Researcher: The target is a WXG100 family type VII secretion target from Nocardioides.

Target sequence: MGDGERFELWERAMVDVAAQWDHLARVLGESRREADAWPEPLSGLGAEVGDDLAAWEGAATRWASGMRGLVDDVAGVEADVVADLARLARRVWP

Starting minibinder: SSLGPYKSISELARAILAPILRIIDAIEGAGMPPEPRDRIIHWLEDLIEFFEENNDGSEEVENAIKTFKKKLKELKAQ

Computed backbone of the complex, before any changes:
Amino acid sequence: MGDGERFELWERAMVDVAAQWDHLARVLGESRREADAWPEPLSGLGAEVGDDLAAWEGAATRWASGMRGLVDDVAGVEADVVADLARLARRVWP
Amino acid sequence: SSLGPYKSISELARAILAPILRIIDAIEGAGMPPEPRDRIIHWLEDLIEFFEENNDGSEEVENAIKTFKKKLKELKAQ
Repeated sequence: MGDGERFELWERAMVDVAAQWDHLARVLGESRREADAWPEPLSGLGAEVGDDLAAWEGAATRWASGMRGLVDDVAGVEADVVADLARLARRVWP
Repeated sequence: SSLGPYKSISELARAILAPILRIIDAIEGAGMPPEPRDRIIHWLEDLIEFFEENNDGSEEVENAIKTFKKKLKELKAQ
């Protein structure tokens, strides 16, 4: 397996992880809306559940964004390295 | 009564059970971090107390209590 194929596998895995965190965030956000609608005998607990879900939704969103940012940063470095090697190759083999 | 859109404790139990399990399942998929685990334990304890105090004898309320207690035991064992 070449280095380009290894990076592509890693990139796909990391994008999949970011998508899983985004999915979690969506579930938590939808569940927050449901808990906000709980009737009066449970409205106090519903507010606590809603606050908890909002905090966890935010954390999941930040993790997904962080993972994507990492992928973008690594992809940029890899592209720069490939470009640098191409320039060096032209200097040696004109 | 003060059950909002729900006409009975049985209907409320049915409506709340699935969303709670969905939340727990989603967070378990993320590895069940300690802070969410402790918060969910608190939720389940309060829900169990509520449904036991308001138990109308229905299958729905009994099932909700049983299910919440099972999940509570699992989380406390972690």

Modeller: All structures and outcomes here are computed, with each predicted complex judged at its interface, and none is measured.

Researcher: What does S10→G do in the binder's first helix?

Modeller: It is predicted to be helpful, and this variant becomes the current lead. Neither serine nor glycine keeps a consistent contact with the target, so the contacts don't explain the gain.

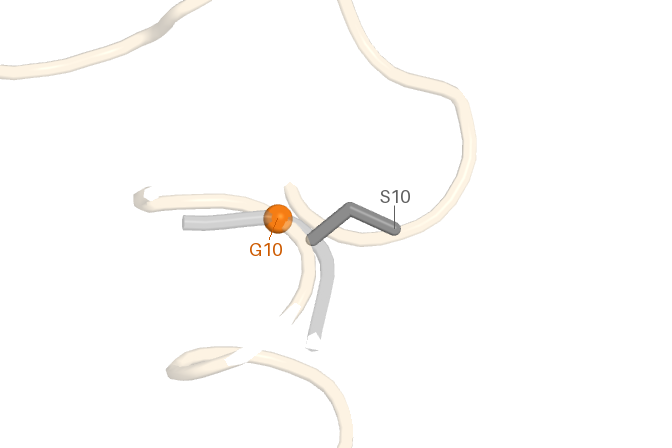
S10→G, with no target residue near enough to draw; close-ups show old side chains in gray, new ones in orange and target residues in blue. Only one of the repeated predictions is pictured each time, with dashes for its possible hydrogen bonds; some don't hold up in repeat predictions, and the text doesn't count them.

Researcher: And I23→N, further along that helix?

Modeller: Predicted binding is weaker, so isoleucine stays. It rests against the target's S31 and L53, whereas asparagine hydrogen-bonds to S31 and lets go of L53. The polar bond probably cannot repay the lost hydrophobic contact.

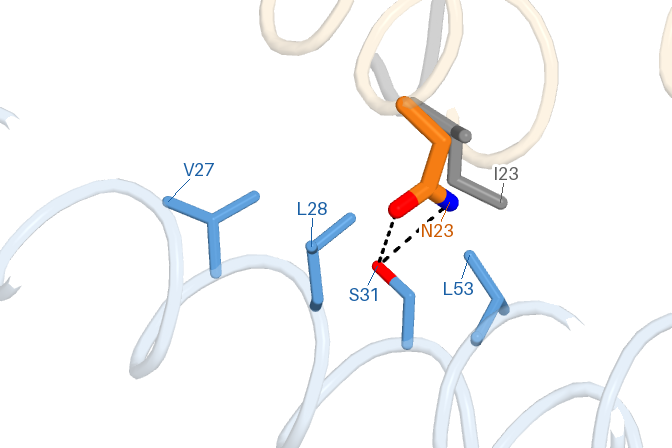
I23→N with target V27, L28, S31 and L53.

Researcher: What about A26→S, also in the first helix?

Modeller: That is predicted to be harmless, but no improvement, so the lead stands. Alanine lies against the target's V27, while serine only grazes V27 and L24. This small contact seems to matter little.

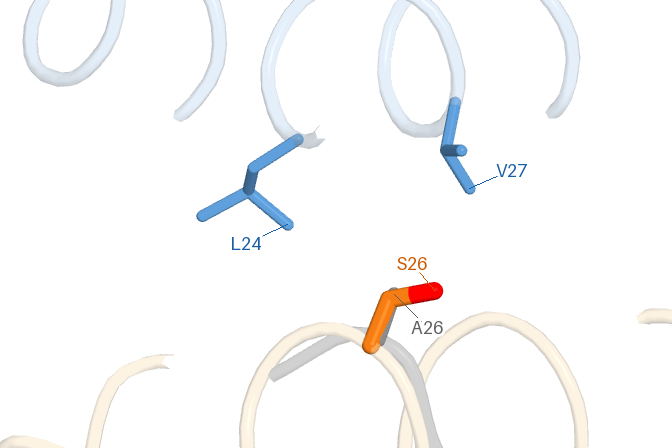
A26→S with target L24 and V27.

Researcher: How does L12→I fare, earlier in the same helix?

Modeller: The variant is expected to be a weaker binder and is dropped. Leucine reaches the target's loop residues P39 and L42, but isoleucine meets only P39. The two are equally large, so branching nearer the backbone may fit this spot less well.

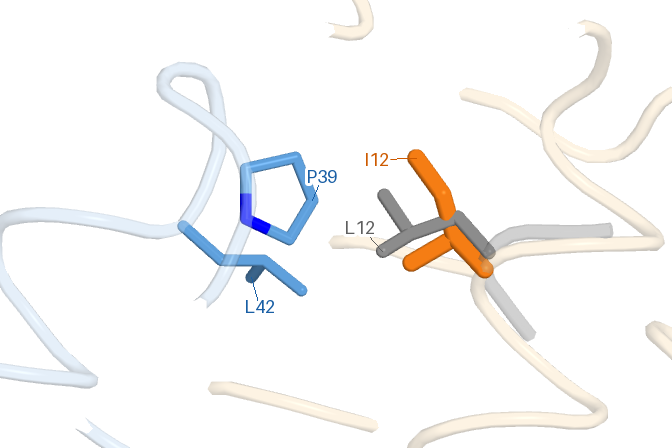
L12→I with target P39 and L42.

Researcher: What happens with R39→V in the binder's second helix?

Modeller: Predicted binding is much weaker, and arginine is kept. It forms salt bridges with the target's E48 and D52 while lying against D52 and W56. Valine still touches those last two but cannot pair with the acids, and binder L47 also loses target L42. A positive charge facing this acidic patch appears important.

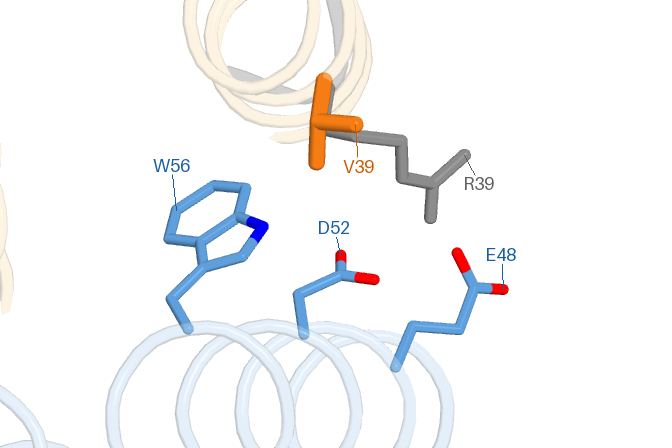
R39→V with target E48, D52 and W56.

Researcher: And P36→Y in that helix?

Modeller: It is predicted to be harmful and is set aside. Both proline and tyrosine sit against the target's W56, so the contacts alone don't account for it. Proline's compact, rigid ring may fit better or help shape this end of the helix.

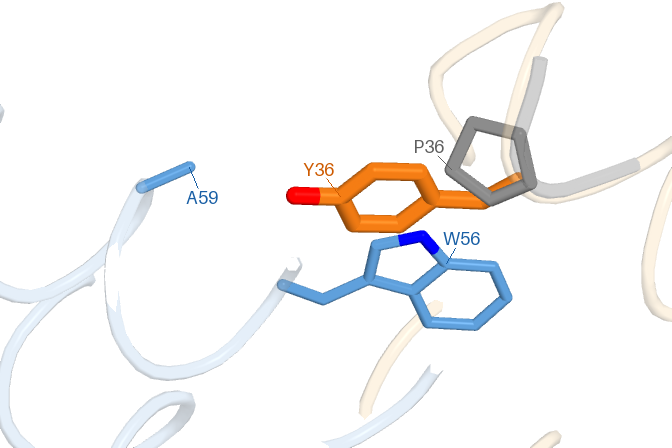
P36→Y with target W56 and A59.

Researcher: What about P36→D at the same position?

Modeller: That is predicted to be very harmful, so proline stays. The binder can no longer be placed reliably, leaving no new contacts to read. Aspartate gives up the proline ring, as tyrosine does, and may pay extra for bringing a charge to the target's W56.

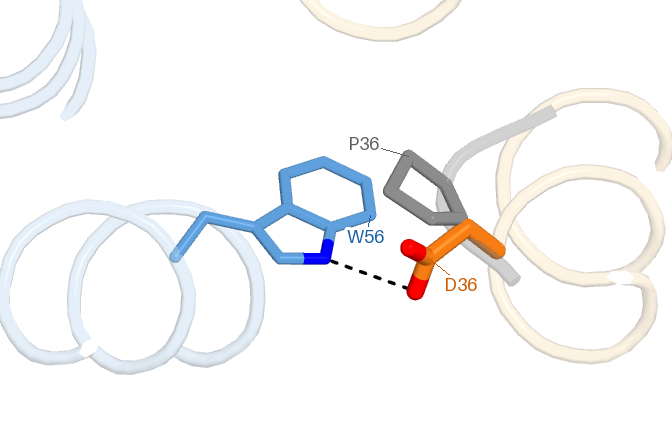
P36→D with target W56.

Researcher: How does L12→A + R22→H + F50→W do, spanning both helices?

Modeller: This is expected to be a far weaker binder and is discarded. Binder A12 only brushes the target's P39 and misses L42. H22 trades the salt bridge to target E34 for contact with V27, while W50 meets P41 and L42 as phenylalanine does. Binder S2 gains a backbone hydrogen bond to target E40, and binder L47 reaches W38. The losses at 12 and 22 are plausible causes, but the mutations can't be separated.

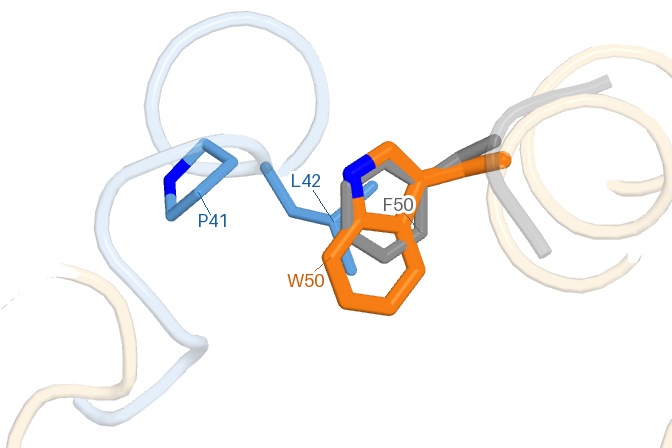
F50→W with target P41 and L42.

Researcher: What does P19→Q do in the middle of the first helix?

Modeller: Predicted binding is stronger, making this the current lead, with G10 carried along. Proline hardly reaches the target's E34, whereas glutamine lies against it and hydrogen-bonds to W38. Elsewhere, binder L47 gains target W38, binder L12 and L47 both lose L42, and binder E35 settles near D52 and W56. The new hydrogen bond is a likely contributor, and removing a mid-helix proline may also steady the helix.

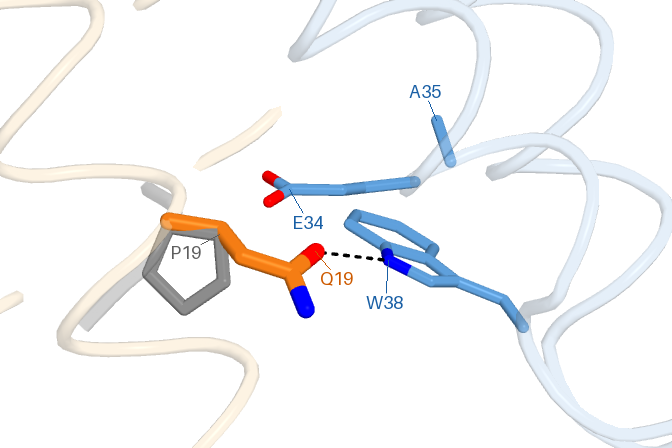
P19→Q with target E34, A35 and W38.

Researcher: And Q19→M + R22→K + F50→Y on top of that?

Modeller: Together they are predicted to be neutral, so the lead is unchanged. Binder M19 replaces the hydrogen bond with packing against the target's S31, E34 and W38. K22 keeps the E34 salt bridge, adds one to E30 and touches V27, and Y50 retains P41 and L42. Each keeps its main partners, which may explain the tolerance, though gains and losses could be cancelling.

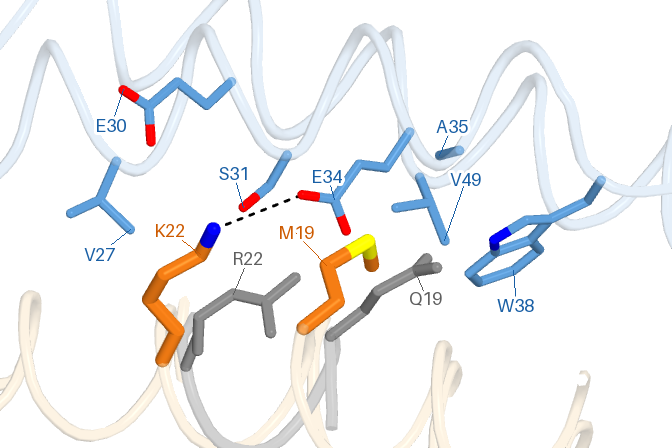
Q19→M + R22→K with target V27, E30, S31, E34, A35, W38 and V49.

Researcher: What about S2→A + I23→R + W43→M, across the opening loop and both helices?

Modeller: The set is predicted to be severely harmful and is abandoned. No dependable binding arrangement emerges. In the lead, binder S2 merely skims the target's loop, but I23 contacts L53, and W43 covers V49, D52, L53 and W56 while hydrogen-bonding to D52. Adding a charge beside L53 and removing that broad ring are both plausible causes, though neither is isolated here.

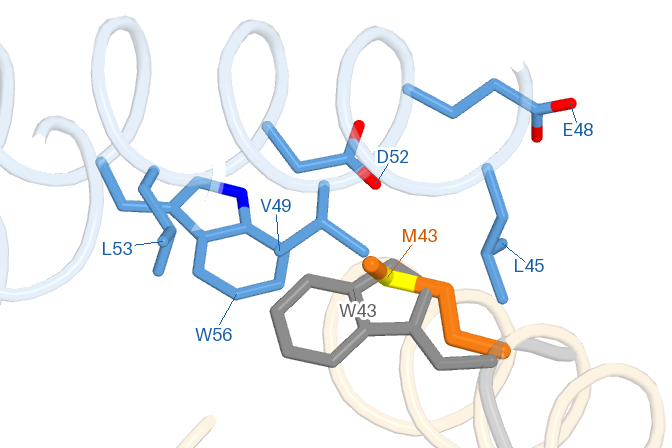
W43→M, with the variant laid onto the earlier design's pose, beside target L45, E48, V49, D52, L53 and W56.

Researcher: How does E35→L fare in the second helix?

Modeller: Predicted binding is about the same, and glutamate stays. It touches and hydrogen-bonds to the target's W56 but sits near the like-charged D52. Leucine has no lasting contact, so losing the bond may offset relieving the repulsion. Binder A30 also shifts its contacts around target W21 and L24, and binder I27 loses L28.

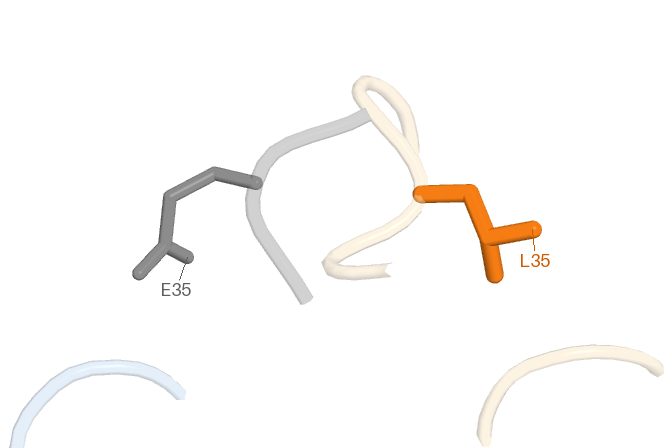
E35→L, with the old binder laid onto the new pose and no target residue near enough to draw.

Researcher: And the charge reversal D46→R, in the same helix?

Modeller: It is predicted to be neutral and is not adopted. Both residues lie against the target's L45, and arginine turns a like-charge encounter with E48 into a salt bridge. That looks favorable, so the contacts don't explain the flat result. Binder R39 and H42 already engage E48, so another partner may add little.

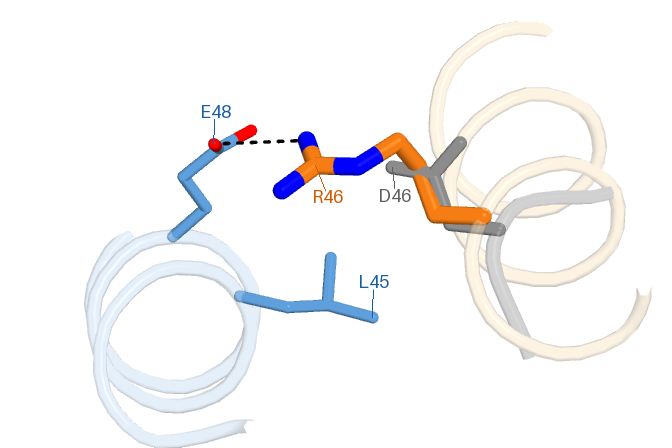
D46→R with target L45 and E48.

Researcher: What does L47→W do next door?

Modeller: It gives what is expected to be a much weaker binder, so leucine remains. Leucine fits against the target's W38 and L45, while tryptophan keeps only W38. Binder Q19 also shifts from target E34 toward S31, and binder E35 loses its packing against W56. The bulky ring probably unsettles the fit beyond its own site.

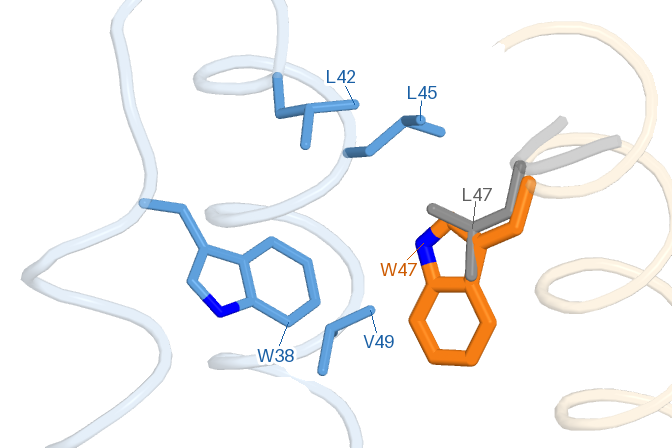
L47→W with target W38, L42, L45 and V49.

Researcher: What about L12→H + G29→Y + F50→P, in both helices?

Modeller: Predicted binding is far weaker, and the lead holds. The binder's position becomes too uncertain to assign contacts. Beforehand, binder L12 meets the target's P39 and F50 meets P41 and L42, while G29 has no regular partner. Disturbing both contacts with that loop could be responsible, as could a proline within a helix, but no single mutation can be blamed.

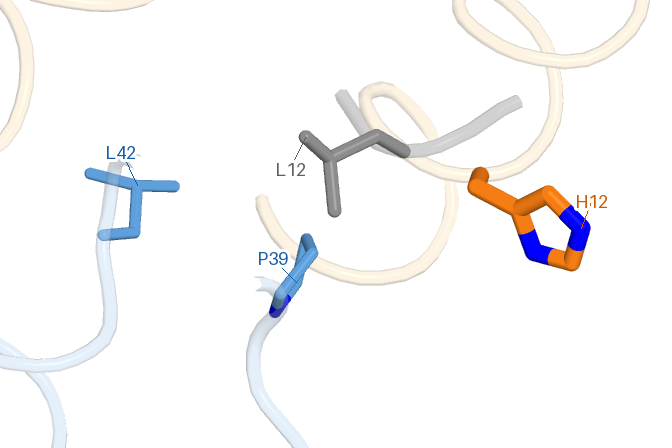
L12→H, with the variant laid onto the earlier design's pose, beside target P39 and L42.

Researcher: And Y6→S in the binder's opening loop?

Modeller: That is predicted to be harmless, without earning a place in the lead. Tyrosine leans on the target's P39, and serine finds no stable partner. This peripheral contact appears dispensable.

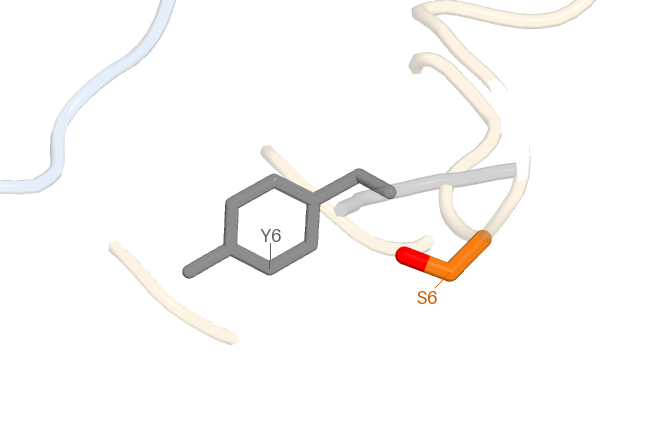
Y6→S, with the old binder laid onto the new pose and no target residue near enough to draw.

Researcher: How does G4→A + I16→V + I40→S do, with one mutation in that loop and one in each helix?

Modeller: Predicted binding is essentially unchanged, so none is kept. Binder A4 skims the target's P39 like glycine, V16 preserves contact with W38, and S40 gives up W56. Meanwhile binder L3 gains target P41, binder L12 and L47 regain L42, and binder I27 and A30 lose L28 and W21. Gains around the target's loop may balance the losses along its helices.

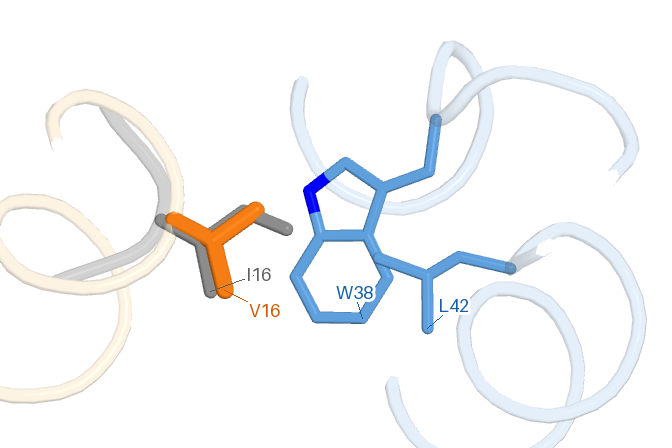
I16→V with target W38 and L42.

Researcher: What happens with I23→V + I27→L + A30→M along the first helix?

Modeller: The combination is predicted to be helpful and becomes the current lead. Binder V23 keeps the target's L53 but releases S31, which binder Q19 now hydrogen-bonds through both backbone and side chain. L27 keeps W56 and exchanges L28 for L24. M30 spreads over Q20, W21 and L24, where alanine reaches only W21. Wider hydrophobic coverage and a better-seated Q19 may explain the gain, but the credit belongs to the set.

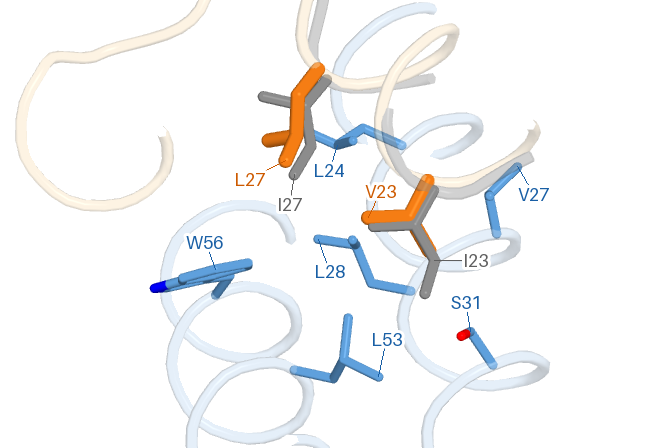
I23→V + I27→L with target L24, V27, L28, S31, L53 and W56.

Researcher: Which design is best overall?

Modeller: That one, carrying S10→G + P19→Q + I23→V + I27→L + A30→M. It is expected to be a much stronger binder than the start, and its interface is confidently predicted.

Final sequence: SSLGPYKSIGELARAILAQILRVIDALEGMGMPPEPRDRIIHWLEDLIEFFEENNDGSEEVENAIKTFKKKLKELKAQ

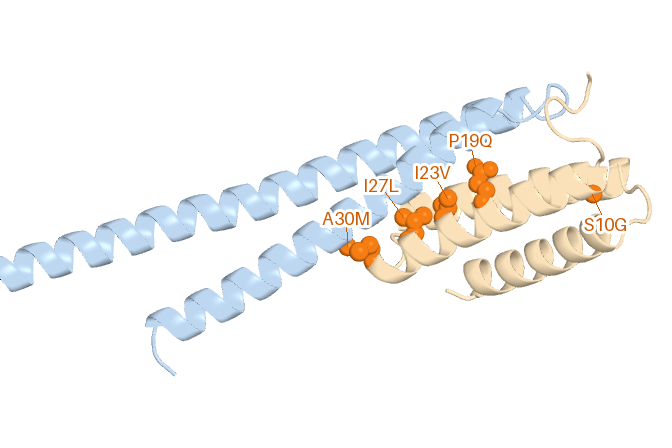
The final complex, with the target pale blue, the binder pale orange and side chains that differ from the start as orange spheres.

Researcher: What does this target want from a binder?

Modeller: The predictions favor hydrophobic coverage with a few well-placed polar partners. In the binder's first helix, that means L12 beside the target's P39, an aliphatic residue at 16 against W38, and nonpolar residues at 23, 27 and 30 facing L53, W56, L24 and W21. Glutamine at 19 suits the target's S31, E34 and W38, and a positive residue at 22 pairs with E34.

In the binder's second helix, they favor P36 against the target's W56, R39 bridging E48 and D52, and L47 between W38 and L45. Binder W43 over V49, L53 and W56, and an aromatic at 50 against P41 and L42, also look worth keeping, although they change only in combinations.

The predictions argue against a polar residue at binder position 23, isoleucine at 12, replacing P36, removing the charge at 39 and adding bulk at 47. Positions 6, 26, 35 and 46 appear more forgiving, and an extra salt bridge or hydrogen bond does not by itself ensure stronger predicted binding.